# Reading a minibinder's interface with a THAP4-like barrel

The starting design is an 86-residue minibinder whose strands and loops lie mostly against the loops of its target, a THAP4-like heme-binding beta-barrel domain-containing protein from Acidimicrobiaceae. All structures and binding effects here are model predictions, not laboratory measurements.

Target sequence: MTIREMLEGTWTGSGIGSYPEVAEFSYQERLRFESNGRPFLRMEQHTTGPDGSPLHTEVGYLRFVANGRLELVVAQPTGIVEVLEGGAEEAEGGVVISLTSLVVATTPSAKRVDAVQRRFTLRGDELMTELWMDAMERGMHQHLESRLRRG

Starting binder: MRKLKEIKRKKIETKNYIIDLEIKIYETDKGIHYEAYAKVKDKKTGKEVNVMPPDLFMNEDDTIDLRFLGGNLPIIVKGVKISELR

Folding the sequences together gives this model.
């Protein structure tokens, strides 16, 4: 199976958020990768708080390009857009996709975010997602970690 | 180079929180830019709550909504009138 085929579908689970001087919070997540047979996946992510209320959403495209490289574009309703690149490596029974921002852009009312890193760790029916950001001039720190299962 | 044009402030009281909001408005080479900061105090404990600076959602009716991430549940304040910022 290709990485595109392994990622395709719906992934659900829970995660935690943190950042310097921010109290830890938790959430439920639904992450979907949709294929139309071409070398990219449409990405759609939704999170809810512990009480089920809406928390965050993102949309994007994960692109599979030459020589095993990957590219990701993301848009957020908070006014943030990300362009990332990276690759995939096989690791102990799974695949690790690591992506680093080339560009982060914000609308006038969005919080300042200078850089983002994202990692997807896929093992069978388990998917872990991790996000680091350099936001509000506080430096690059892990912000989100989600643990998801297929279905 | 960005240039600070204005600072707007407001103290907001909700059922559970007191929020000292500050919005800095900058003129940049790419247009107007906003930076929002807040100090949030829990009325029951009297202590500051460790939250991110708020996400801003600017509404069509000249109000803004604020969302503060951090802790068990997000803190949401809707309908803050821009005209009440000083």
């Amino acid at each position: 199976m290709t990485i595109r085929e392994m990622l395709e579908g719906t992934w659900t689970g829970s995660g935690i958020g943190s950042y310097p001087e921010v109290a830890e919070f938790s959430y439920q997540e639904r992450l979907r990768f949709e294929s139309n047979g071409r070398p990219f996946l449409r990405m759609e992510q939704h999170t809810t708080g512990p009480d089920g209320s809406p928390l965050h959403t993102e949309v994007g495209y994960l692109r599979f390009v030459a020589n095993g490289r990957l590219e990701l574009v993301v848009a957020q309703p908070t006014g943030i857009v990300e362009v990332l690149e990276g690759g995939a490596e096989e690791a102990e029974g799974g695949v690790v996709i690591s992506l680093t921002s080339l560009v982060v852009a914000t609308t006038p009312s969005a919080k300042r975010v200078d850089a983002v890193q994202r990692r997807f760790t896929l093992r069978g029916d388990e998917l872990m997602t991790e996000l680091w950001m350099d936001a509000m001039e506080r430096g690059m720190h892990q912000h989100l970690e989600s643990r998801l299962r297929r279905g | 180079m960005r240039k600070l044009k204005e600072i707007k402030r407001k103290k907001i009281e909700t059922k559970n929180y007191i929020i000292d909001l500050e919005i800095k408005i900058y003129e940049t080479d790419k247009g107007i830019h906003y930076e929002a900061y807040a100090k949030v105090k829990d009325k029951k404990t009297g202590k500051e709550v460790n939250v991110m600076p708020p996400d801003l959602f600017m509404n069509e009716d000249d109000t803004i909504d604020l969302r503060f991430l951090g802790g068990n549940l997000p803190i949401i304040v809707k309908g803050v009138k821009i005209s009440e910022l000083r």

Residues belong to the binder unless marked as the target's. Y34 and M58 rest against the target's P108–S109 loop, while P53 and D55 hold target K111. N50 and G71 make backbone hydrogen bonds with target A23, and M52 nestles among target Y19, V22, M136 and H143. R67, L69 and P74 gather around target L55.

Each round mutates the parent sequence, meaning the best design so far, and is compared with it.

## Round 1

Q: What does D55→W/R67→F/L69→M do to strands 4 and 5 and a nearby loop?

A: The variant is a far poorer predicted binder, and the parent sequence stays. D55 had a salt bridge with target K111, R67 a hydrogen bond to the backbone of target L55, and L69 a contact with that leucine. The aromatic replacements cannot reproduce those polar bonds, a possible cause, though no reliable pose emerges to check.

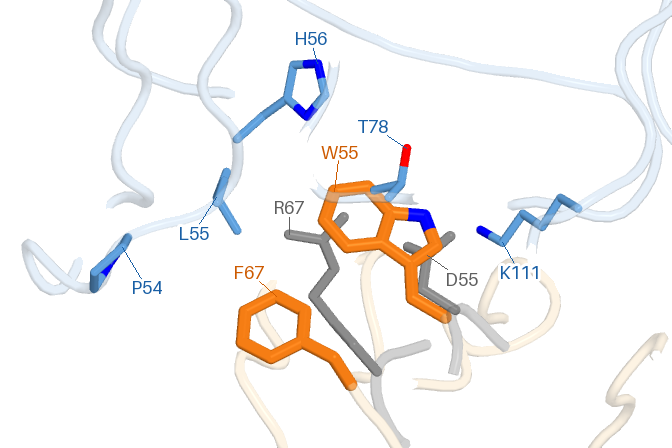
D55→W and R67→F near target L55, T78 and K111, with old side chains gray, new ones orange and target residues blue. Only one of the repeated predictions is pictured each time, with dashes for its possible hydrogen bonds; only those that persist from model to model count as bonds in the text.

## Round 2

Q: How does the loop mutation N50→R fare?

A: It comes out ahead in the prediction and joins the parent sequence. Arginine keeps the backbone bond to target A23 and the contacts with target V22 and A23, and also reaches target E21. A long, positive side chain plausibly suits this acidic stretch. Elsewhere, R2 gains a salt bridge with target E137, Y37 meets target M136, and P53 meets target R138.

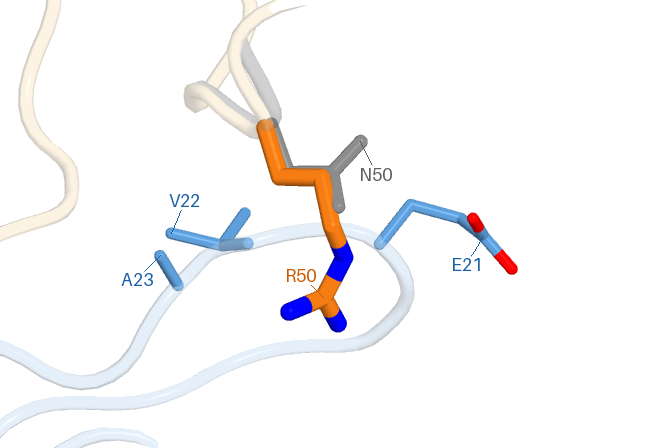
N50→R beside target E21, V22 and A23.

## Round 3

Q: What follows from Y34→R/E35→D in strand 3?

A: The pair is far inferior by the score and is dropped. R34 keeps the backbone bond to target P108 but loses tyrosine's packing against target P108 and S109, while D35 only grazes target R112. The contacts of H33 with target P108 and Y37 with target M136 also go. Losing the ring may matter, but it is not tested alone.

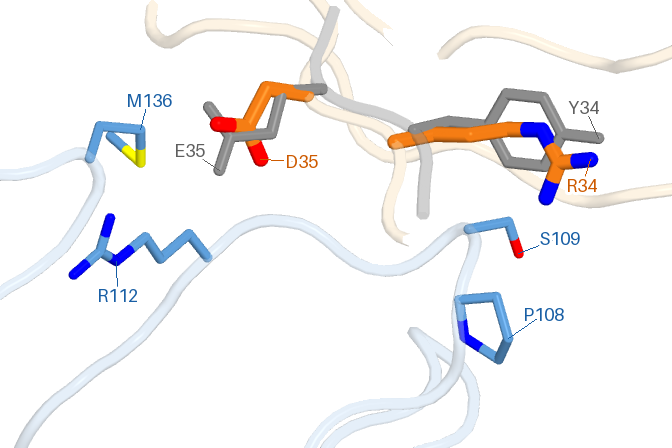
Y34→R/E35→D with target P108, S109, R112 and M136.

## Round 4

Q: And H33→R/E35→Y, in the same strand?

A: This variant is much less likely to bind, by the model, and is set aside. H33 lay against target P108, and E35 brushed target R112 and M136. Both replacements are larger, but without a dependable pose the contacts offer no explanation.

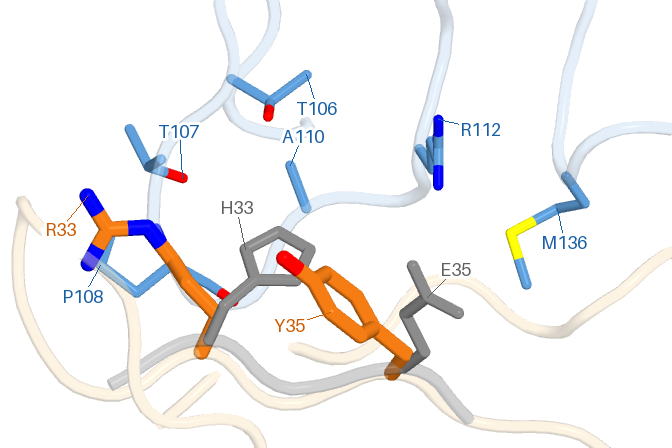
H33→R/E35→Y laid onto the parent's pose, near target T106, P108, R112 and M136.

## Round 5

Q: What happens with L69→R/G71→Y in one loop?

A: The design falls far behind in the prediction, so neither mutation stays. L69 lightly touched target V22 and L55, and G71 bonded to the backbone of target A23. Charge near greasy residues or bulk in place of glycine could be responsible, but the new pose is too uncertain to say.

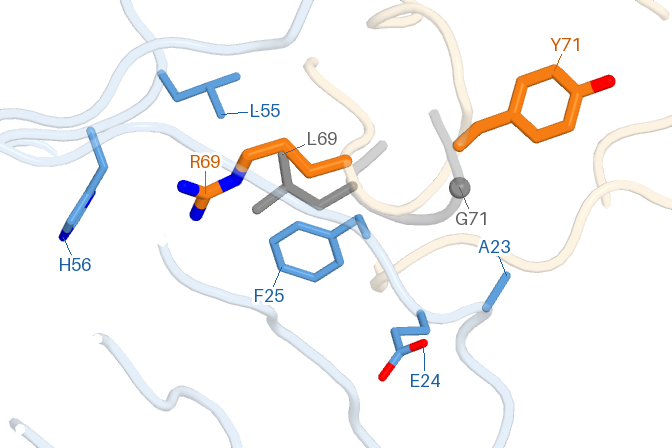
L69→R/G71→Y near target A23, E24, F25 and L55.

## Round 6

Q: How about I32→E in strand 3 with M52→F/G71→S in loops?

A: The result is a much poorer predicted binder and is discarded. Position 32 still only skims target P108. F52 keeps target Y19 and V22, trades target M133 for target K111, A135, M136 and R138, and bonds to the backbone of target E21. Yet both S71 and R50 lack the earlier backbone bonds to target A23, suggesting that wider contact cannot replace that anchor.

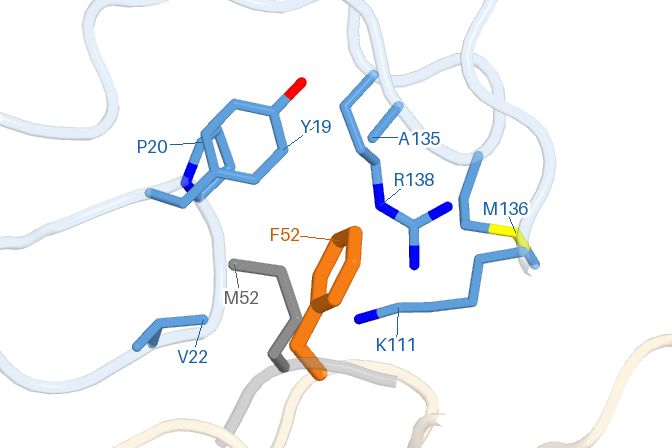
M52→F among target Y19, V22, K111, M136 and R138.

## Round 7

Q: Where does H33→R/M58→F/G70→I lead?

A: By the score it is greatly inferior, and the parent sequence stands. H33 met target P108, M58 in strand 4 met target S109, and the loop residue G70 grazed target V22, A23 and F25. All grow bulkier, but the model finds no trustworthy placement, leaving the cause open.

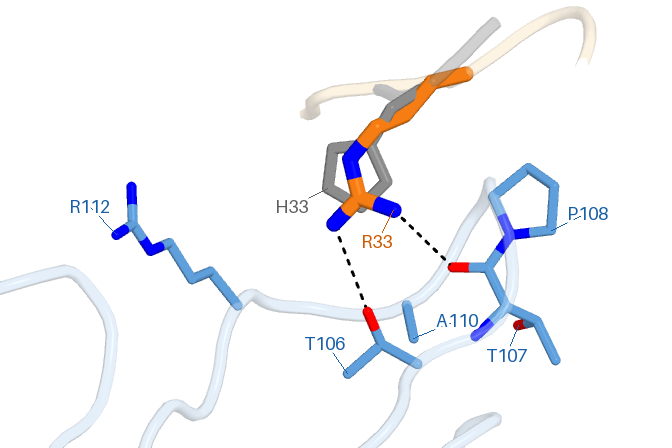
H33→R near target T106, T107, P108 and A110.

## Round 8

Q: What does H33→R do alone?

A: It comes out about level in the prediction and is not adopted. Arginine exchanges histidine's packing against target P108 for hydrogen bonds to target T106 and the backbone of target T107 and A110. The trade looks even, so rounds 4 and 7 probably suffered from the accompanying mutations or the combinations.

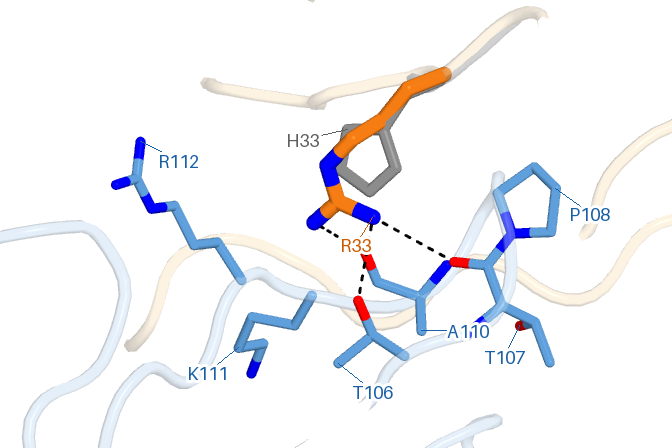
H33→R with target T106, T107, P108 and A110.

## Round 9

Q: What if it is combined with loop lysines, as H33→R/R50→K/G71→K?

A: The variant is less likely to bind, by the model, and is not kept. R33 bonds as in round 8, and K50 preserves arginine's contacts. K71, however, loses the backbone bond to target A23 and only brushes target F25. That makes it the leading suspect, though K50 may contribute.

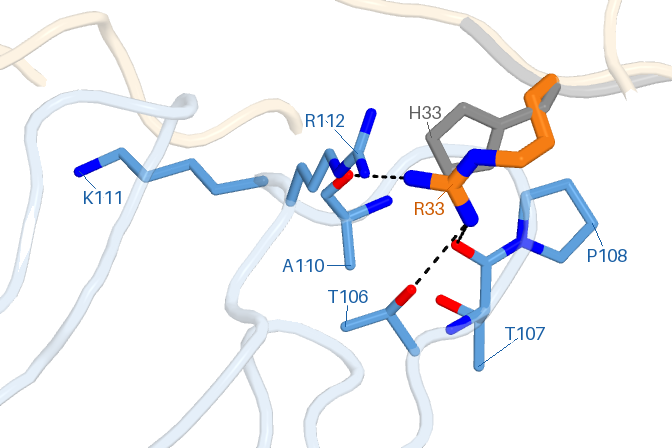
H33→R beside target T106, T107 and A110.

## Round 10

Q: What is the effect of R2→K/R67→Y, near the N-terminus and in strand 5?

A: The pair lands far behind in the prediction and is dropped. R2's salt bridge with target E137 and R67's bond to the backbone of target L55 vanish, with neither replacement finding a lasting partner. Y37 and P53 also lose contacts, although L69 gains target F25. Arginine's reach and hydrogen-bonding tip may matter at either site.

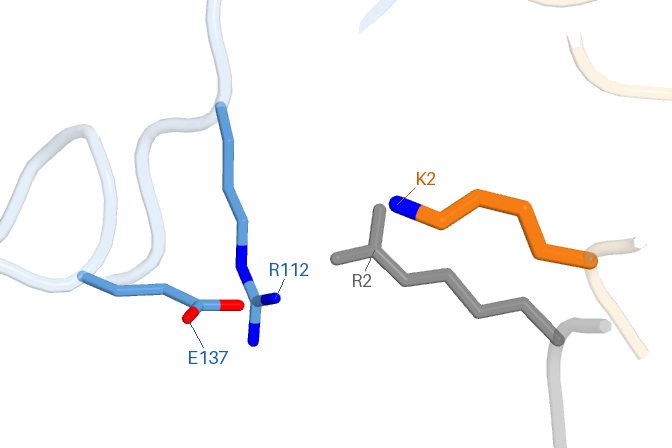
R2→K near target R112 and E137.

## Round 11

Q: How does F57→L play out in strand 4?

A: It is a far poorer predicted binder, so phenylalanine stays. F57 only grazed target P77 and T78, and leucine still grazes target P77. So small a contact change does not explain the result; the ring may help support the binder's own shape.

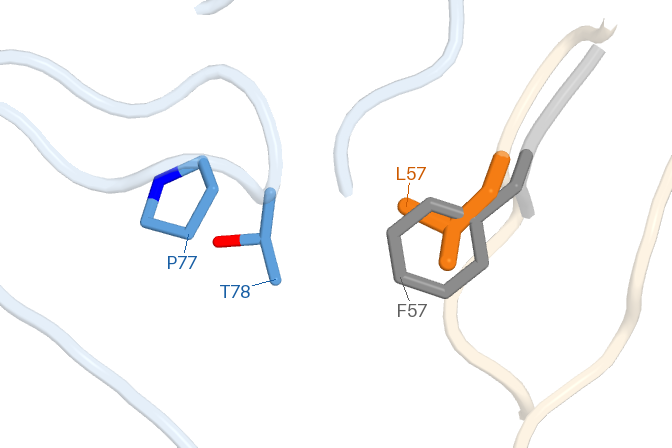
F57→L beside target P77 and T78.

## Round 12

Q: And the loop mutation P54→L?

A: Binding is much less likely, by the model, and proline is retained. P54 brushed target K111, and leucine adds only faint contact with target L55 and T78. Meanwhile, Y34 loses its packing against target P108 and S109, and R50 against target A23. Proline's rigidity probably positions other parts of the interface.

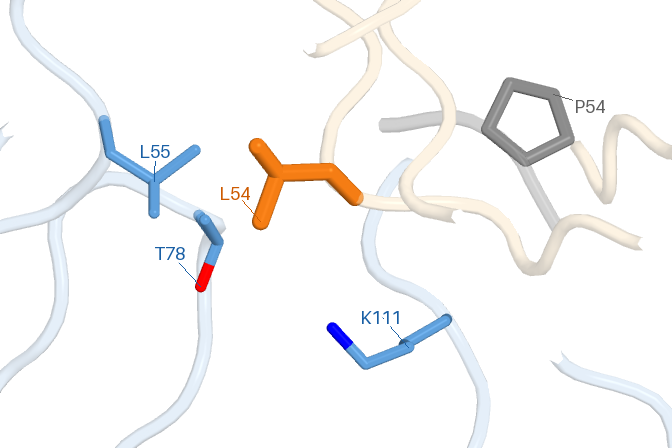
P54→L near target L55, T78 and K111, with the old binder laid onto the new pose.

## Round 13

Q: What comes of H33→R/L69→I?

A: This design is superior by the score and becomes the parent sequence. R33 repeats its bonds to target T106, T107 and A110. Where L69 skimmed target V22 and L55, I69 settles against target F25, though P53 loses target R138. Since H33→R alone was neutral, the gain likely comes from isoleucine's hydrophobic fit, alone or together with R33.

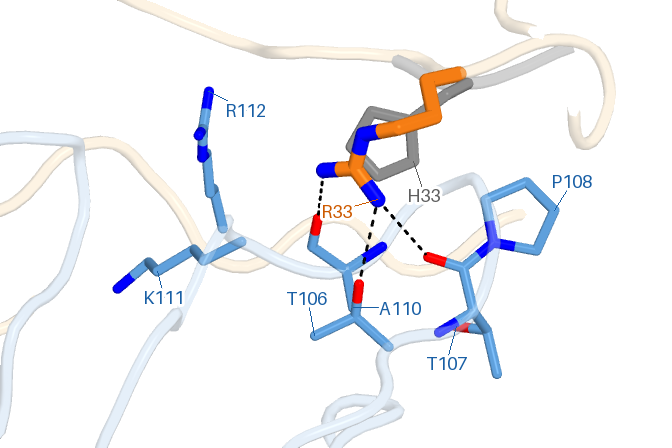
H33→R facing target T106, T107, P108 and A110.

## Round 14

Q: What about R33→K/D55→E/N72→D, spanning strands 3 and 4 and a loop?

A: The trio comes out far behind in the prediction and is discarded. The binder sits differently: K33 gives up arginine's hydrogen bonds and merely grazes target Q142, E55 lacks the salt bridge with target K111, and D72 loses a faint contact with target P50. Side-chain length and shape appear to matter even where charge is preserved.

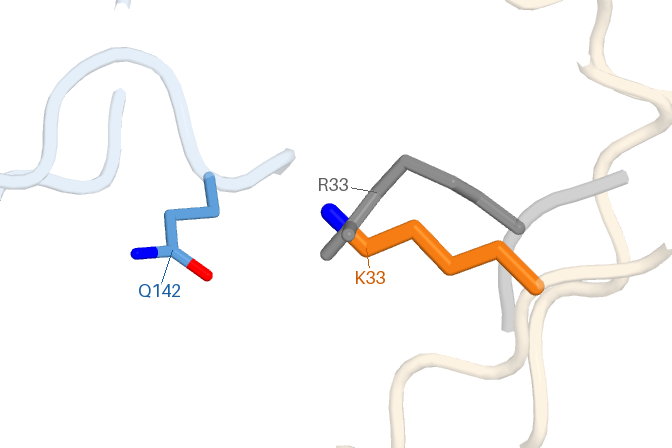
R33→K near target Q142, with the old binder laid onto the new pose.

## Round 15

Q: How does R2→E/R33→L compare?

A: It is a poorer predicted binder, leaving the parent sequence unchanged. E2 removes a like-charge pairing with target R112 but forfeits the salt bridge with target E137. L33 leans on target P108 and cannot form arginine's hydrogen bonds. Either loss could contribute.

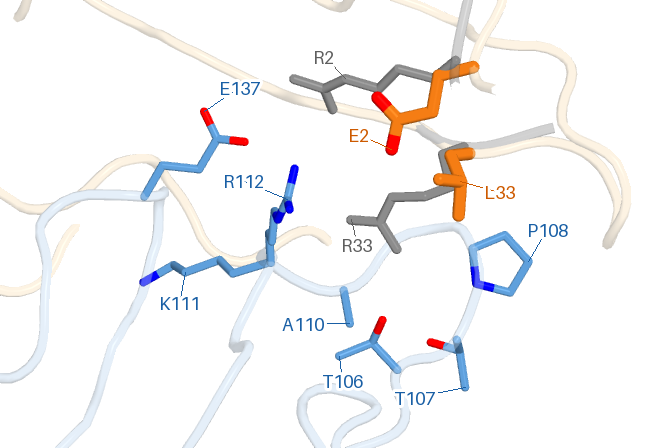
R2→E/R33→L with target T106, P108, R112 and E137.

## Round 16

Q: What does K5→I/E35→Q/L73→P bring to strands 1 and 3 and a loop?

A: The variant is more likely to bind, by the model, and all three mutations carry forward. E35 only brushed target R112, whereas Q35 lies against it and bonds to the backbone of target A110 and R112. Glutamine's amide can donate hydrogen bonds, unlike charged glutamate, making it a plausible but unisolated contributor.

Position 5 has no lasting target contact either way, and P73 touches target D51 less than leucine did. R33 shifts to bond with the backbone of target T106 and T107 and rest on target P108, while M52 gains target K111.

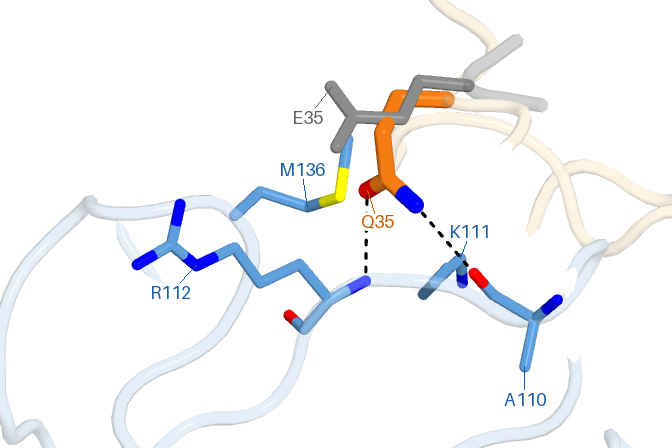
E35→Q beside target A110, K111 and R112.

## Round 17

Q: What happens with P53→M/D55→E, in a loop and strand 4?

A: It is far inferior by the score and is set aside. P53 bonded through its backbone to target K111 and rested against target M136 and R138, while D55 paired with the same lysine. Greater flexibility and length might disturb this grip, but no reliable pose shows how.

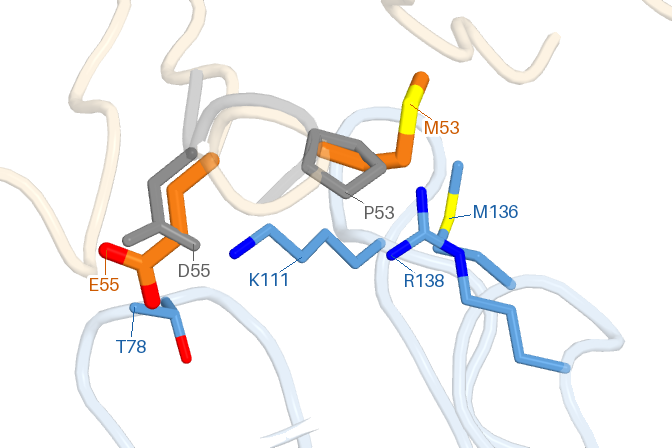
P53→M/D55→E laid onto the parent's pose, near target K111, M136 and R138.

## Round 18

Q: How does Q35→E/M58→L fare in strands 3 and 4?

A: The pair comes out behind in the prediction and is not kept. E35 loses glutamine's hold on target A110 and R112, L58 loses target S109, and R33 returns to its earlier bonds. This fits a preference for the amide at 35, although M58→L may share the cost.

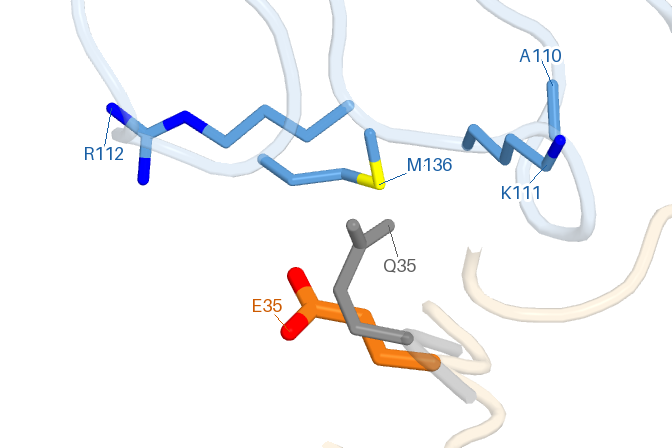
Q35→E near target A110, K111 and R112.

## Round 19

Q: What does L56→F/R67→M do in strands 4 and 5?

A: The variant is a poorer predicted binder, and the parent sequence remains. F56 touches target S109 as leucine did. M67 rests against target L55 but cannot make arginine's hydrogen bond to its backbone, and Q35 loses its packing against target R112. Hydrophobic contact seems an incomplete substitute for that bond, though F56 may also contribute.

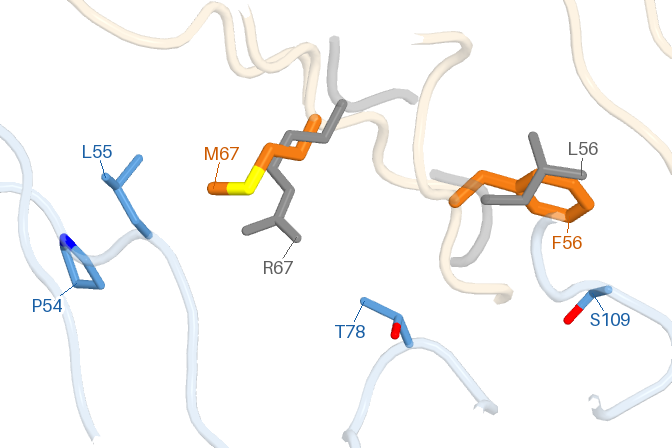
L56→F/R67→M with target L55, T78 and S109.

## What this target wants

The best design comes from round 16 and carries K5→I/H33→R/E35→Q/N50→R/L69→I/L73→P. It is a far better predicted binder than the start, with a confidently modelled interface.

Final binder: MRKLIEIKRKKIETKNYIIDLEIKIYETDKGIRYQAYAKVKDKKTGKEVRVMPPDLFMNEDDTIDLRFIGGNPPIIVKGVKISELR

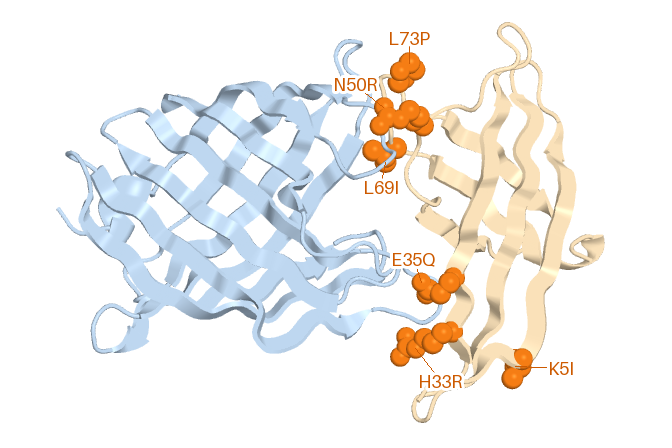
The whole final complex, with the target pale blue, the binder pale orange and side chains that differ from the start as orange spheres.

Along the target's T106–R112 loop, the predictions favor hydrogen-bond donors at R33 and Q35, an aromatic Y34, M58 against target S109, and the short, acidic D55 for target K111.

Along the target's E21–S26 stretch, they favor the long, positive R50, the hydrophobic I69 against target F25, and a glycine at 71 to preserve backbone bonding to target A23. N72 adds hydrogen bonds to target S26. Elsewhere, they favor flexible, hydrophobic M52, rigid P53, and arginines at 2 and 67 for target E137 and the backbone of target L55. Most of these preferences are inferred from combined mutations.

The predictions argue against giving position 71 a side chain, trading polar anchors for hydrophobic bulk, and assuming that similar residues are interchangeable. They also favor keeping P54 and F57: both have little contact with the target, yet changing either alone to leucine carries a large predicted cost.